# Editing an antibody Fv against a putative thioredoxin-disulfide reductase

The binder covers a largely helical surface of its target, where arginines and lysines lie beside exposed aromatic side chains. That target is a putative thioredoxin-disulfide reductase from Rosoideae incertae sedis, possibly just one domain of it. Every structure and outcome here comes from computer prediction, with no laboratory measurement behind it.

Target sequence: MGEVWDLQYRVSKRRRSMALAKVQEIVSANPVVIFSERYESYSVCVKQLFFLKLGAPYKAIDLDDESDAIEIHAALAKWTGQMRLPSVFIGGKHIGDCLKTWDLHHEGKLVPLLTEAQVACPLAQVLTESPEDEFPQPTLEKRKSLE

Starting Fv: VH: DVQLQESGPSLVKPSQTLSLTCSVTGDPSSVDEVSWIRKFPGNRLEYMGYVDKHDRTGYNPSLKSRISITRDTSKNQYYLDLNSVTTEDTATYYCANEDFDYWGQGTLVTVSA VL: DIVLTQSPATLSVTPGNSVSLSCRASQSIDEDLHWYQQKSHESPRLLIKYADELESGIPSRFSGSGSGTDFTLSINSVETEDFGMYFCQQDYRPPYTFGGGTKLEIK

Modelled complex:
């Protein structure tokens, strides 16, 4: 039953709309944007994919630091359909959460999206020449609990 | 410009399901959410609920056990189903966009034996 | 649910005179109060959004004011096309609610 209504109850329609405009401006002005919570494990994990595996620059908006955190979260949920953070945007397009972003990486589709958005991935070849991945990805059990 | 238009039966018998369609024309891609509102005899307006482009819904608690709002993206149509109607559901039914600056013309639905 | 109470229920005015319509909310709704006009056999028409923002295409004789719980729609120099029903509506918290309406009629 898609019950997004309860989050909406905490946020007035006007405040959510103002936050959406802010979010869309940030997304349009930066090739990679991650809306996240600073110490939350999936937020950290997806940032490590960009920073450590790809060497790709990104703009992080950590909702912990935002006075309008609830409004931003409600706006993202309504706009993208995704309730969970992190919420990843590349080239102005919503990519998904941490698990979806990692899935694209393993399918070989993430670097092409970044290239299309004019983002260099200088570490991608170096890390793929390693005998195995050095960075853990979420386990299947942890992925299911996030659903 | 966006145009909305309600369609459906004008007469429904008690205990049946009231089903209405809202058709969106003009610039349907600009409509991210459609709401249903009804006006009772005596000029009382009631917000019924919405569905958005992600198929998420919100329903007035007074109607939640009886109401379903859905959509068909390929047809730019939005649907209202209200179950187990009584004569107290007699009203003019409107669809509107999120900001309530575009409304359909309204359709009167009478619930009568 | 947030209750919006409109007064008066009916307001009789001679064209050319000015009037004010009241809407009171059962709790603070900041400025998330909107005003609509509805004439016989027509759909509601948005006049004022967010308490005081005049909608495009609405004559400047309409204005709104207020915040929190007390809101006012003012019509300066009422014209014959202004007669009809006026509703306030809040979208501060779902379920969104409407006031009971004020009928503006010719004196």
């Amino acid at each position: 039953m898609g019950e997004v209504w309860d989050l909406q109850y905490r946020v007035s329609k006007r405040r959510r709309s103002m936050a959406l405009a802010k979010v869309q401006e940030i997304v349009s002005a930066n090739p990679v944007v991650i809306f996240s919570e600073r110490y939350e494990s999936y937020s950290v994990c997806v940032k490590q994919l960009f920073f450590l595996k790809l060497g790709a620059p990104y703009k992080a908006i950590d909702l912990d630091d935002e006075s309008d955190a609830i409004e931003i979260h409600a706006a993202l949920a309504k706009w993208t359909g995704q309730m969970r953070l992190p919420s990843v945007f590349i080239g102005g397009k919503h990519i998904g959460d941490c698990l979806k972003t990692w899935d694209l990486h393993h399918e070989g589709k993430l670097v092409p999206l970044l290239t299309e958005a004019q983002v260099a991935c200088p570490l991608a070849q170096v890390l793929t020449e390693s005998p195995e991945d050095e960075f853990p990805q979420p386990t299947l059990e942890k992925r299911k609990s996030l659903e | 410009d966006v145009q909305l238009q309600e369609s459906g039966p004008s007469l429904v018998k008690p205990s049946q399901t009231l089903s209405l369609t809202c058709s969106v024309t003009g610039d349907p891609s600009s409509v991210d959410e459609v709401s249903w509102i009804r006006k009772f005899p005596g000029n009382r307006l009631e917000y019924m609920g919405y569905v958005d482009k992600h198929d998420r819904t919100g329903y007035n608690p007074s109607l939640k056990s009886r109401i379903s709002i859905t959509r068909d993206t390929s047809k730019n149509q939005y649907y209202l189903d209200l179950n187990s109607v009584t004569t107290e559901d007699t009203a003019t039914y409107y669809c509107a966009n999120e900001d309530f600056d575009y409304w359909g013309q309204g359709t009167l639905v009478t619930v009568s034996a | 649910d947030i209750v919006l109470t409109q007064s008066p229920a009916t307001l009789s005015v001679t064209p050319g005179n000015s009037v004010s319509l009241s809407c009171r909310a059962s709790q603070s709704i900041d400025e998330d109060l909107h005003w609509y006009q509805q004439k016989s056999h027509e759909s509601p028409r948005l006049l004022i959004k967010y308490a005081d923002e005049l909608e495009s295409g609405i004559p400047s004789r309409f204005s709104g004011s207020g915040s929190g719980t007390d809101f006012t729609l003012s019509i300066n120099s009422v014209e014959t096309e202004d007669f009809g029903m006026y509703f306030c509506q809040q979208d501060y918290r779902p379920p969104y609610t409407f006031g009971g309406g004020t009928k503006l009629e010719i004196k």

Numbering runs sequentially along each chain rather than following an antibody scheme. Binder residues carry VH or VL, and all others belong to the target. Each round is compared with the baseline, the best design so far.

## VH R56I and VL D32R/Y50L/Y92R

What happens when VL gains arginines and VH loses one?

Predicted binding is far weaker, and no reliable pose emerges. In the baseline, VH R56 hydrogen-bonds to the A77 and G81 backbone, VL D32 and VL Y92 meet S12, and VL Y50 rests against R14. Adding positive charge near R14 and R15 plausibly causes repulsion.

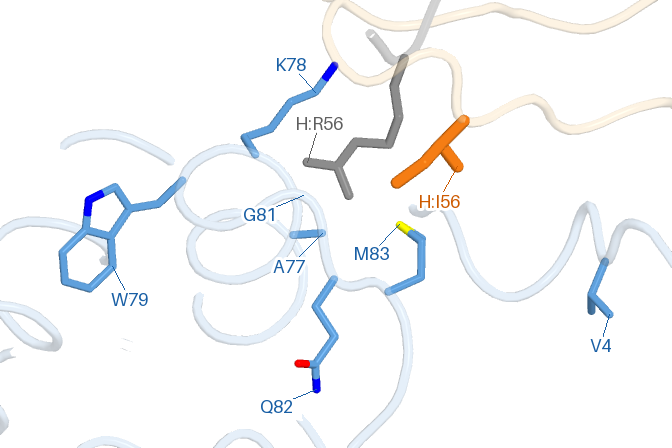
VH R56I near A77 and G81, with the old side chain gray, the new one orange and target residues blue. Throughout, dashed lines are the polar contacts of just the one model drawn; the text follows the consensus of the predictions, so the two can differ.

## VH G58I and VL D32N/Y50N/R93G

How do these edits across CDR-H2 and all the VL loops fare?

Predicted affinity is far lower. The model cannot place this variant with confidence, so its contacts are unknown. The edits alter VL D32, which bonds to S12, and remove the side chain of VL R93, which bonds to the Y9 backbone. Either could matter.

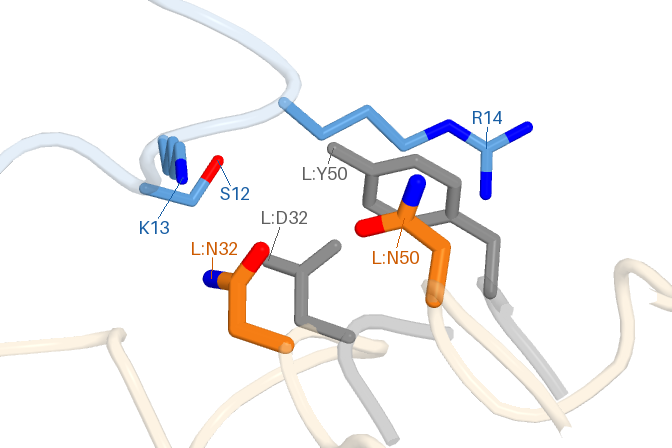
VL D32N/Y50N beside S12, K13 and R14.

## VH D52G/R56Q and VL Y92A/P94S

What do smaller side chains in CDR-H2 and CDR-L3 do?

Predicted binding is essentially unchanged, and the baseline stays. VH Q56 keeps the bond to the A77 backbone and trades G81 for K78. VL A92 only grazes S12, and VL S94 keeps Y9 but loses W5. A new backbone bond from VL D91 to K13 may offset the lost salt bridge between VH E98 and R16.

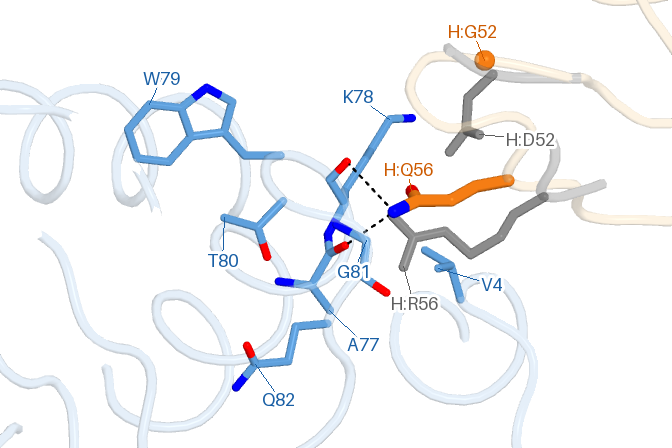
VH D52G/R56Q near V4, A77, K78 and G81.

## VH K53L/Y59V and VL E53Q

What follows from neutralizing charges in CDR-H2 and CDR-L2 while trimming a tyrosine?

Predicted affinity holds about level, so nothing is kept. The VH positions had only brushed W79 and W5. VL Q53 loses the salt bridge to R14, but VL E31 forms one instead, suggesting that neighboring acids can cover for each other.

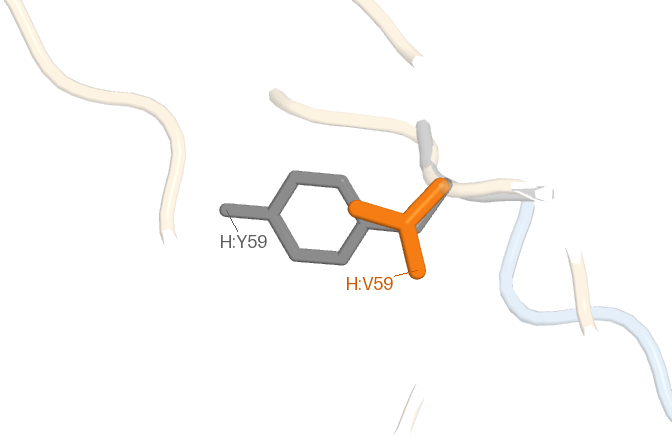
VH Y59V, with the old binder laid onto the new pose and no target residue close enough to draw.

## VH Y50T/T57D and VL Y96E

How does the Fv fare with more acids and fewer rings?

Predicted binding is weaker. VH T50 no longer packs against W5, VL E96 loses a faint touch on K13, and VH D57 merely skims M1 and W5. Neither new acid finds a salt bridge, so negative charge alone seems insufficient.

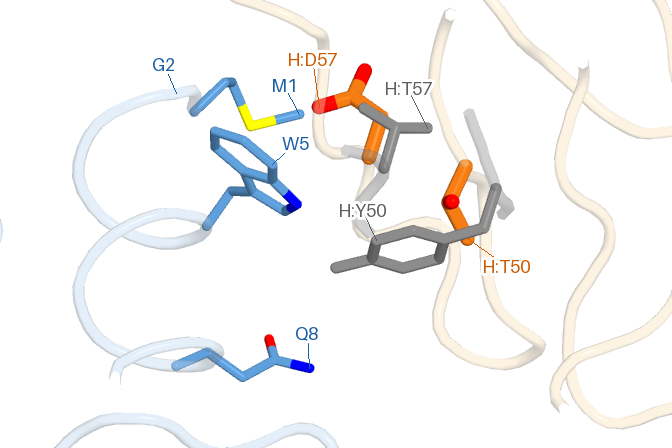
VH Y50T/T57D near M1, W5 and Q8.

## VH E98D and VL D32E/R93N/P94Y

What comes of swapping acid lengths while remodeling CDR-L3?

The result is lower predicted affinity and a shifted pose. VH D98 keeps its backbone bond to K13 but loses the salt bridges to R16 and K78, perhaps through shorter reach. VL E32 retains S12, VL N93 lets go of Y9, and VL Y94 moves from W5 and Y9 to L7 and R10.

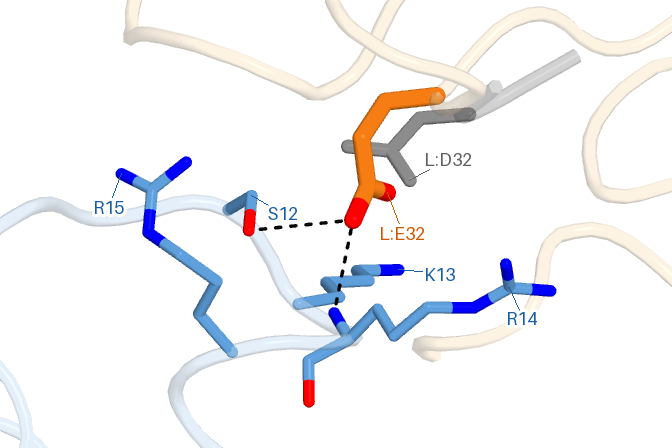
VL D32E beside S12, R14 and R15.

## VH R56L and VL D30E/Y50N/D52S

What is the effect of a leucine in CDR-H2, a longer acid in CDR-L1 and polar swaps in CDR-L2?

Predicted binding is stronger, and this becomes the baseline. VH L56 exchanges hydrogen bonds to the target backbone for nonpolar packing against M83. VL E30 bridges R14 as well as R15, and VL D32 replaces VL E53 as a partner for R14. VL N50 still lies against R14, while VL S52 makes no lasting contact. Wider charge pairing and the methionine contact may both contribute.

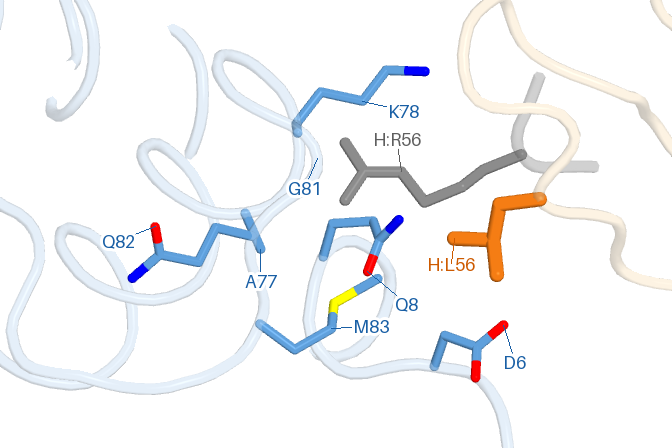
VH R56L near A77, G81 and M83.

## VH E33K/Y59F/F100L and VL R93G

How does a charge reversal in CDR-H1 play out alongside smaller residues elsewhere?

Predicted affinity falls sharply, with no dependable pose. VH E33 had bonded to Y9 and paired with K78, whereas the other edited positions touched the target only lightly. A lysine facing K78 is the likeliest cause, though it is not tested alone.

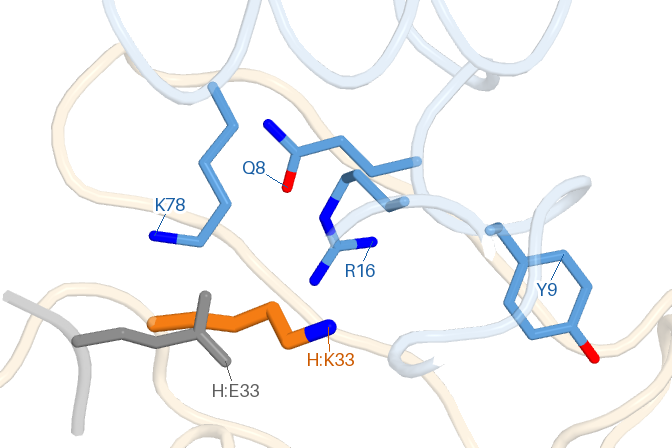
VH E33K near Y9, R16 and K78.

## VH G58S and VL N50A/Y92W

What changes with a bigger ring in CDR-L3, plus a serine and an alanine?

Predicted binding weakens. VL W92 packs against S12, but VL A50 barely reaches R14 and VH S58 only grazes Y9. As the pose shifts, VH E33 and VH Y50 lose Y9 and VH E98 loses K78, which may outweigh the added packing.

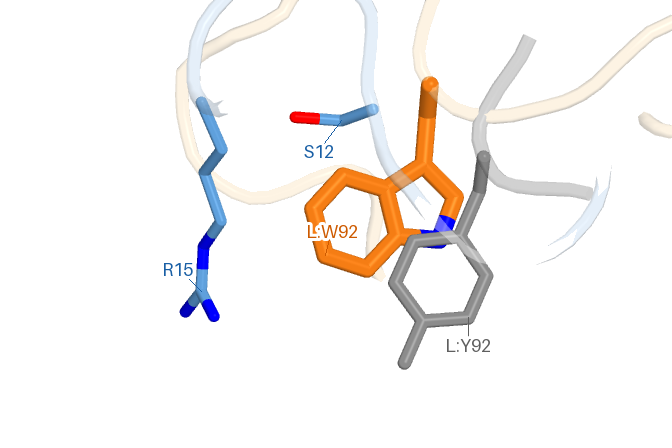
VL Y92W beside S12 and R15.

## VH D52T/G58N and VL P94L

What happens when an aspartate, a glycine and a proline are replaced together?

Predicted affinity is higher, and all these edits carry forward. In a shifted pose, VH N58 packs against Y9, VL L94 moves from W5 and Y9 to Q8 and Y9, and the VH Y59 backbone bonds to Y9. VH T52 trades a salt bridge with K78 for packing. The new fit around Y9 seems to outweigh the losses, which include VH E33's bond to Y9 and VH E98's pairing with R16.

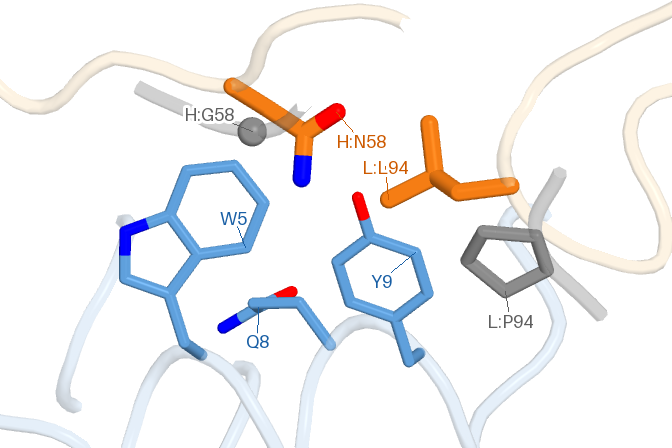
VL P94L and VH G58N around W5, Q8 and Y9.

## VH T57W and VL D32H/Y92H/L94Q

How do a tryptophan, histidines and a glutamine suit this baseline?

Predicted binding is much weaker, and the pose is too uncertain to read. VL D32 had engaged S12 and R14, and VL L94 had covered Q8 and Y9. Histidine cannot supply that negative charge, and glutamine is less suited to nonpolar packing, so both are suspects.

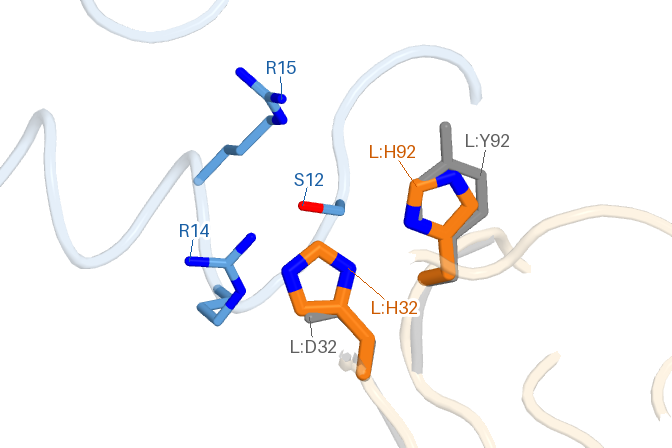
VL D32H/Y92H near S12, R14 and R15, with the variant laid onto the earlier design's pose.

## VH Y50H/T57S/N58D/E98L

What results from taking an acid out of CDR-H3 and adding one to a remodeled CDR-H2?

A large drop in predicted affinity follows. VH L98 loses the K78 salt bridge and the backbone bond to K13, while VH H50 and VH T52 both lose K78. VH D58 does hydrogen-bond to Y9, but this apparently cannot compensate for releasing the lysines.

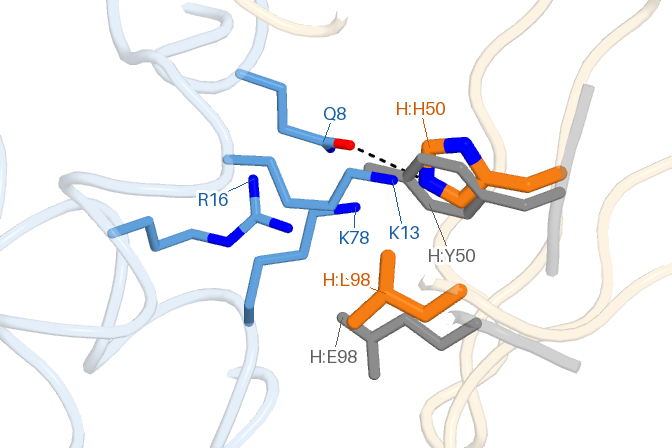
VH Y50H/E98L near K13, R16 and K78.

## VH H54G/E98D and VL D91E

How does removing a histidine combine with resizing the CDR3 acids?

Predicted binding ends up far weaker. VL E91 gains a salt bridge to K13, but VH D98 loses the one to K78. VH G54 gives up the histidine's bonds to the W79 and T80 backbone and its packing on T80 and G81. Those losses probably dominate.

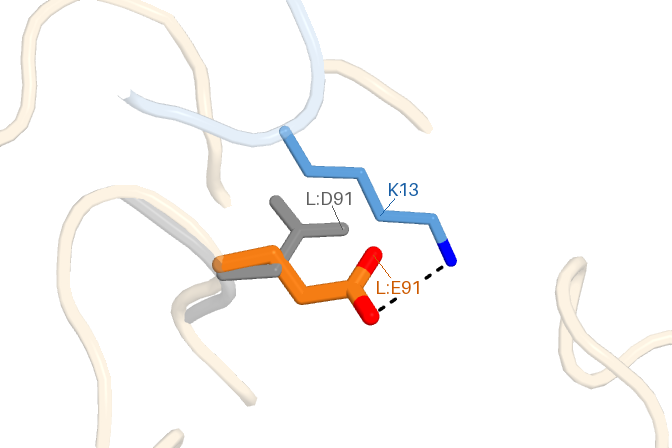
VL D91E beside K13.

## VH E33R/Y50I/E98D and VL R93K

What does an arginine in CDR-H1 bring, together with an isoleucine and charge-preserving swaps?

Predicted affinity is much lower, and the Fv adopts a different pose. VH R33 loses its pairing with K78 and sits near R16, where repulsion is likely. VH I50 moves from K78 to Y9. VH D98 reaches K78 here but loses K13, and VL K93 loses the arginine's hold on R10.

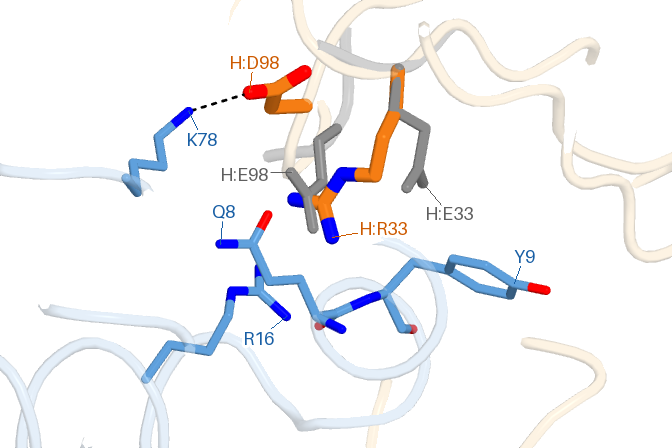
VH E33R/E98D near Y9, R16 and K78, with the old binder laid onto the new pose.

## VH L56G and VL E30D/Y92T

What is the outcome of shortening side chains in CDR-H2, CDR-L1 and CDR-L3?

Binding is predicted to be far weaker. VH G56 has no side chain to pack against M83, and VL D30 keeps R15 but misses R14. VL T92 makes a backbone bond to S12, while VL R93 loses its bond to R10. Reach appears to matter at VH 56 and VL 30, though their effects cannot be separated.

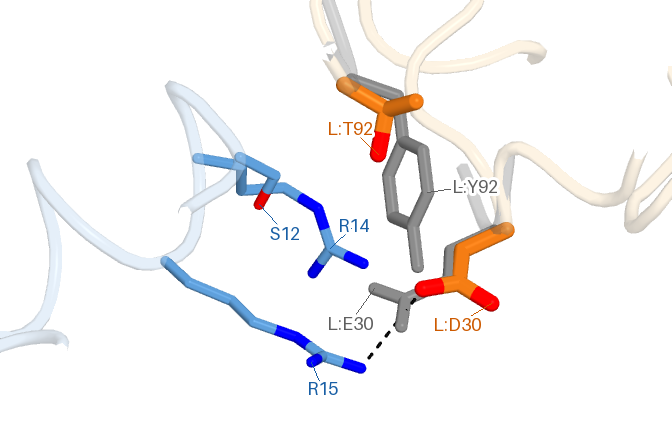
VL E30D/Y92T near S12, R14 and R15.

## VH V31L/Y50R/F100L and VL Y92F

How does an arginine in CDR-H2 fare alongside nonpolar swaps?

Predicted affinity rises, making this the new baseline. VH R50 replaces packing on K78 with a positive charge close to K78 and R16, so its own contacts do not explain the gain. Neither new leucine holds the target, and VL F92 still packs against S12. The benefit may be indirect: VH T52 now packs against W5, the VH T57 backbone bonds to W5, and VH E98 regains R16.

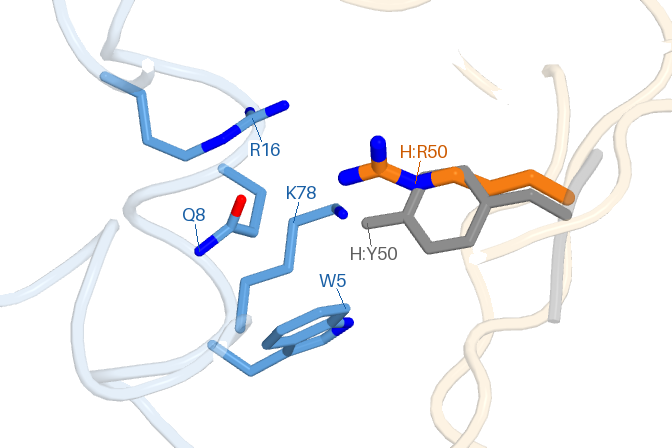
VH Y50R near W5, R16 and K78.

## VH R50Q/T52I/T57I and VL L94E

What happens with a neutral VH 50, isoleucines in CDR-H2 and an acid in CDR-L3?

Predicted binding weakens greatly. VH Q50 removes the like-charge contact and VH I52 packs against W5 and K78, but VH I57 loses the backbone bond to W5. VL E94 leaves Q8 and Y9, suggesting that a charged group suits this packing site poorly.

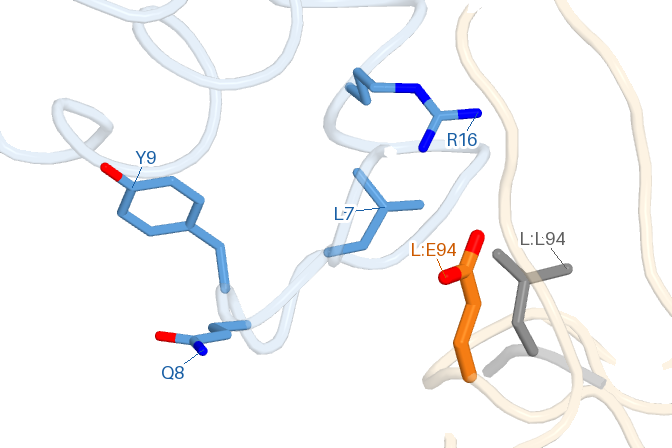
VL L94E near Q8, Y9 and R16.

## The resulting design

The best design comes from round 16 and carries VH V31L/Y50R/D52T/R56L/G58N/F100L and VL D30E/Y50N/D52S/Y92F/P94L. Its predicted binding is far stronger than the starting Fv's, and its interface is modelled with confidence.

Final Fv: VH: DVQLQESGPSLVKPSQTLSLTCSVTGDPSSLDEVSWIRKFPGNRLEYMGRVTKHDLTNYNPSLKSRISITRDTSKNQYYLDLNSVTTEDTATYYCANEDLDYWGQGTLVTVSA VL: DIVLTQSPATLSVTPGNSVSLSCRASQSIEEDLHWYQQKSHESPRLLIKNASELESGIPSRFSGSGSGTDFTLSINSVETEDFGMYFCQQDFRLPYTFGGGTKLEIK

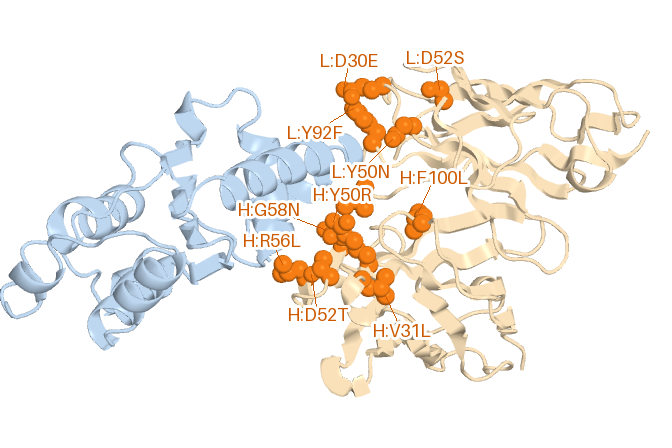
The whole final complex, with the target pale blue, the binder pale orange and side chains that differ from the start as orange spheres.

## What this target wants

Because edits always come in groups, preferences at single positions remain inferences.

The predictions favor well-placed acids against the basic residues. VL E30, VL E31 and VL D32 gather around R14, with VL E30 also reaching R15. VH E33 and VH E98 pair with K78, VH E98 adds R16, and VH D99 and VL D91 hold K13. Glutamate appears preferable to aspartate at VL 30 and VH 98.

Elsewhere they favor uncharged packing: VH L56 against W5 and M83, VL L94 against Q8 and Y9, and small polar side chains at VH T52 and VH N58 against W5. VH H54 and VL R93 add hydrogen bonds to the target backbone at W79 and R10.

The predictions disfavor variants with a basic residue at VH 33, no acid at VL 32 or VH 98, glycine at VH 54 or VH 56, a replacement for VL R93, or glutamine or glutamate in place of VL L94. Positive charge is not ruled out everywhere, as VH R50 shows, but it is best kept from displacing the acids that pair with K78 and R14.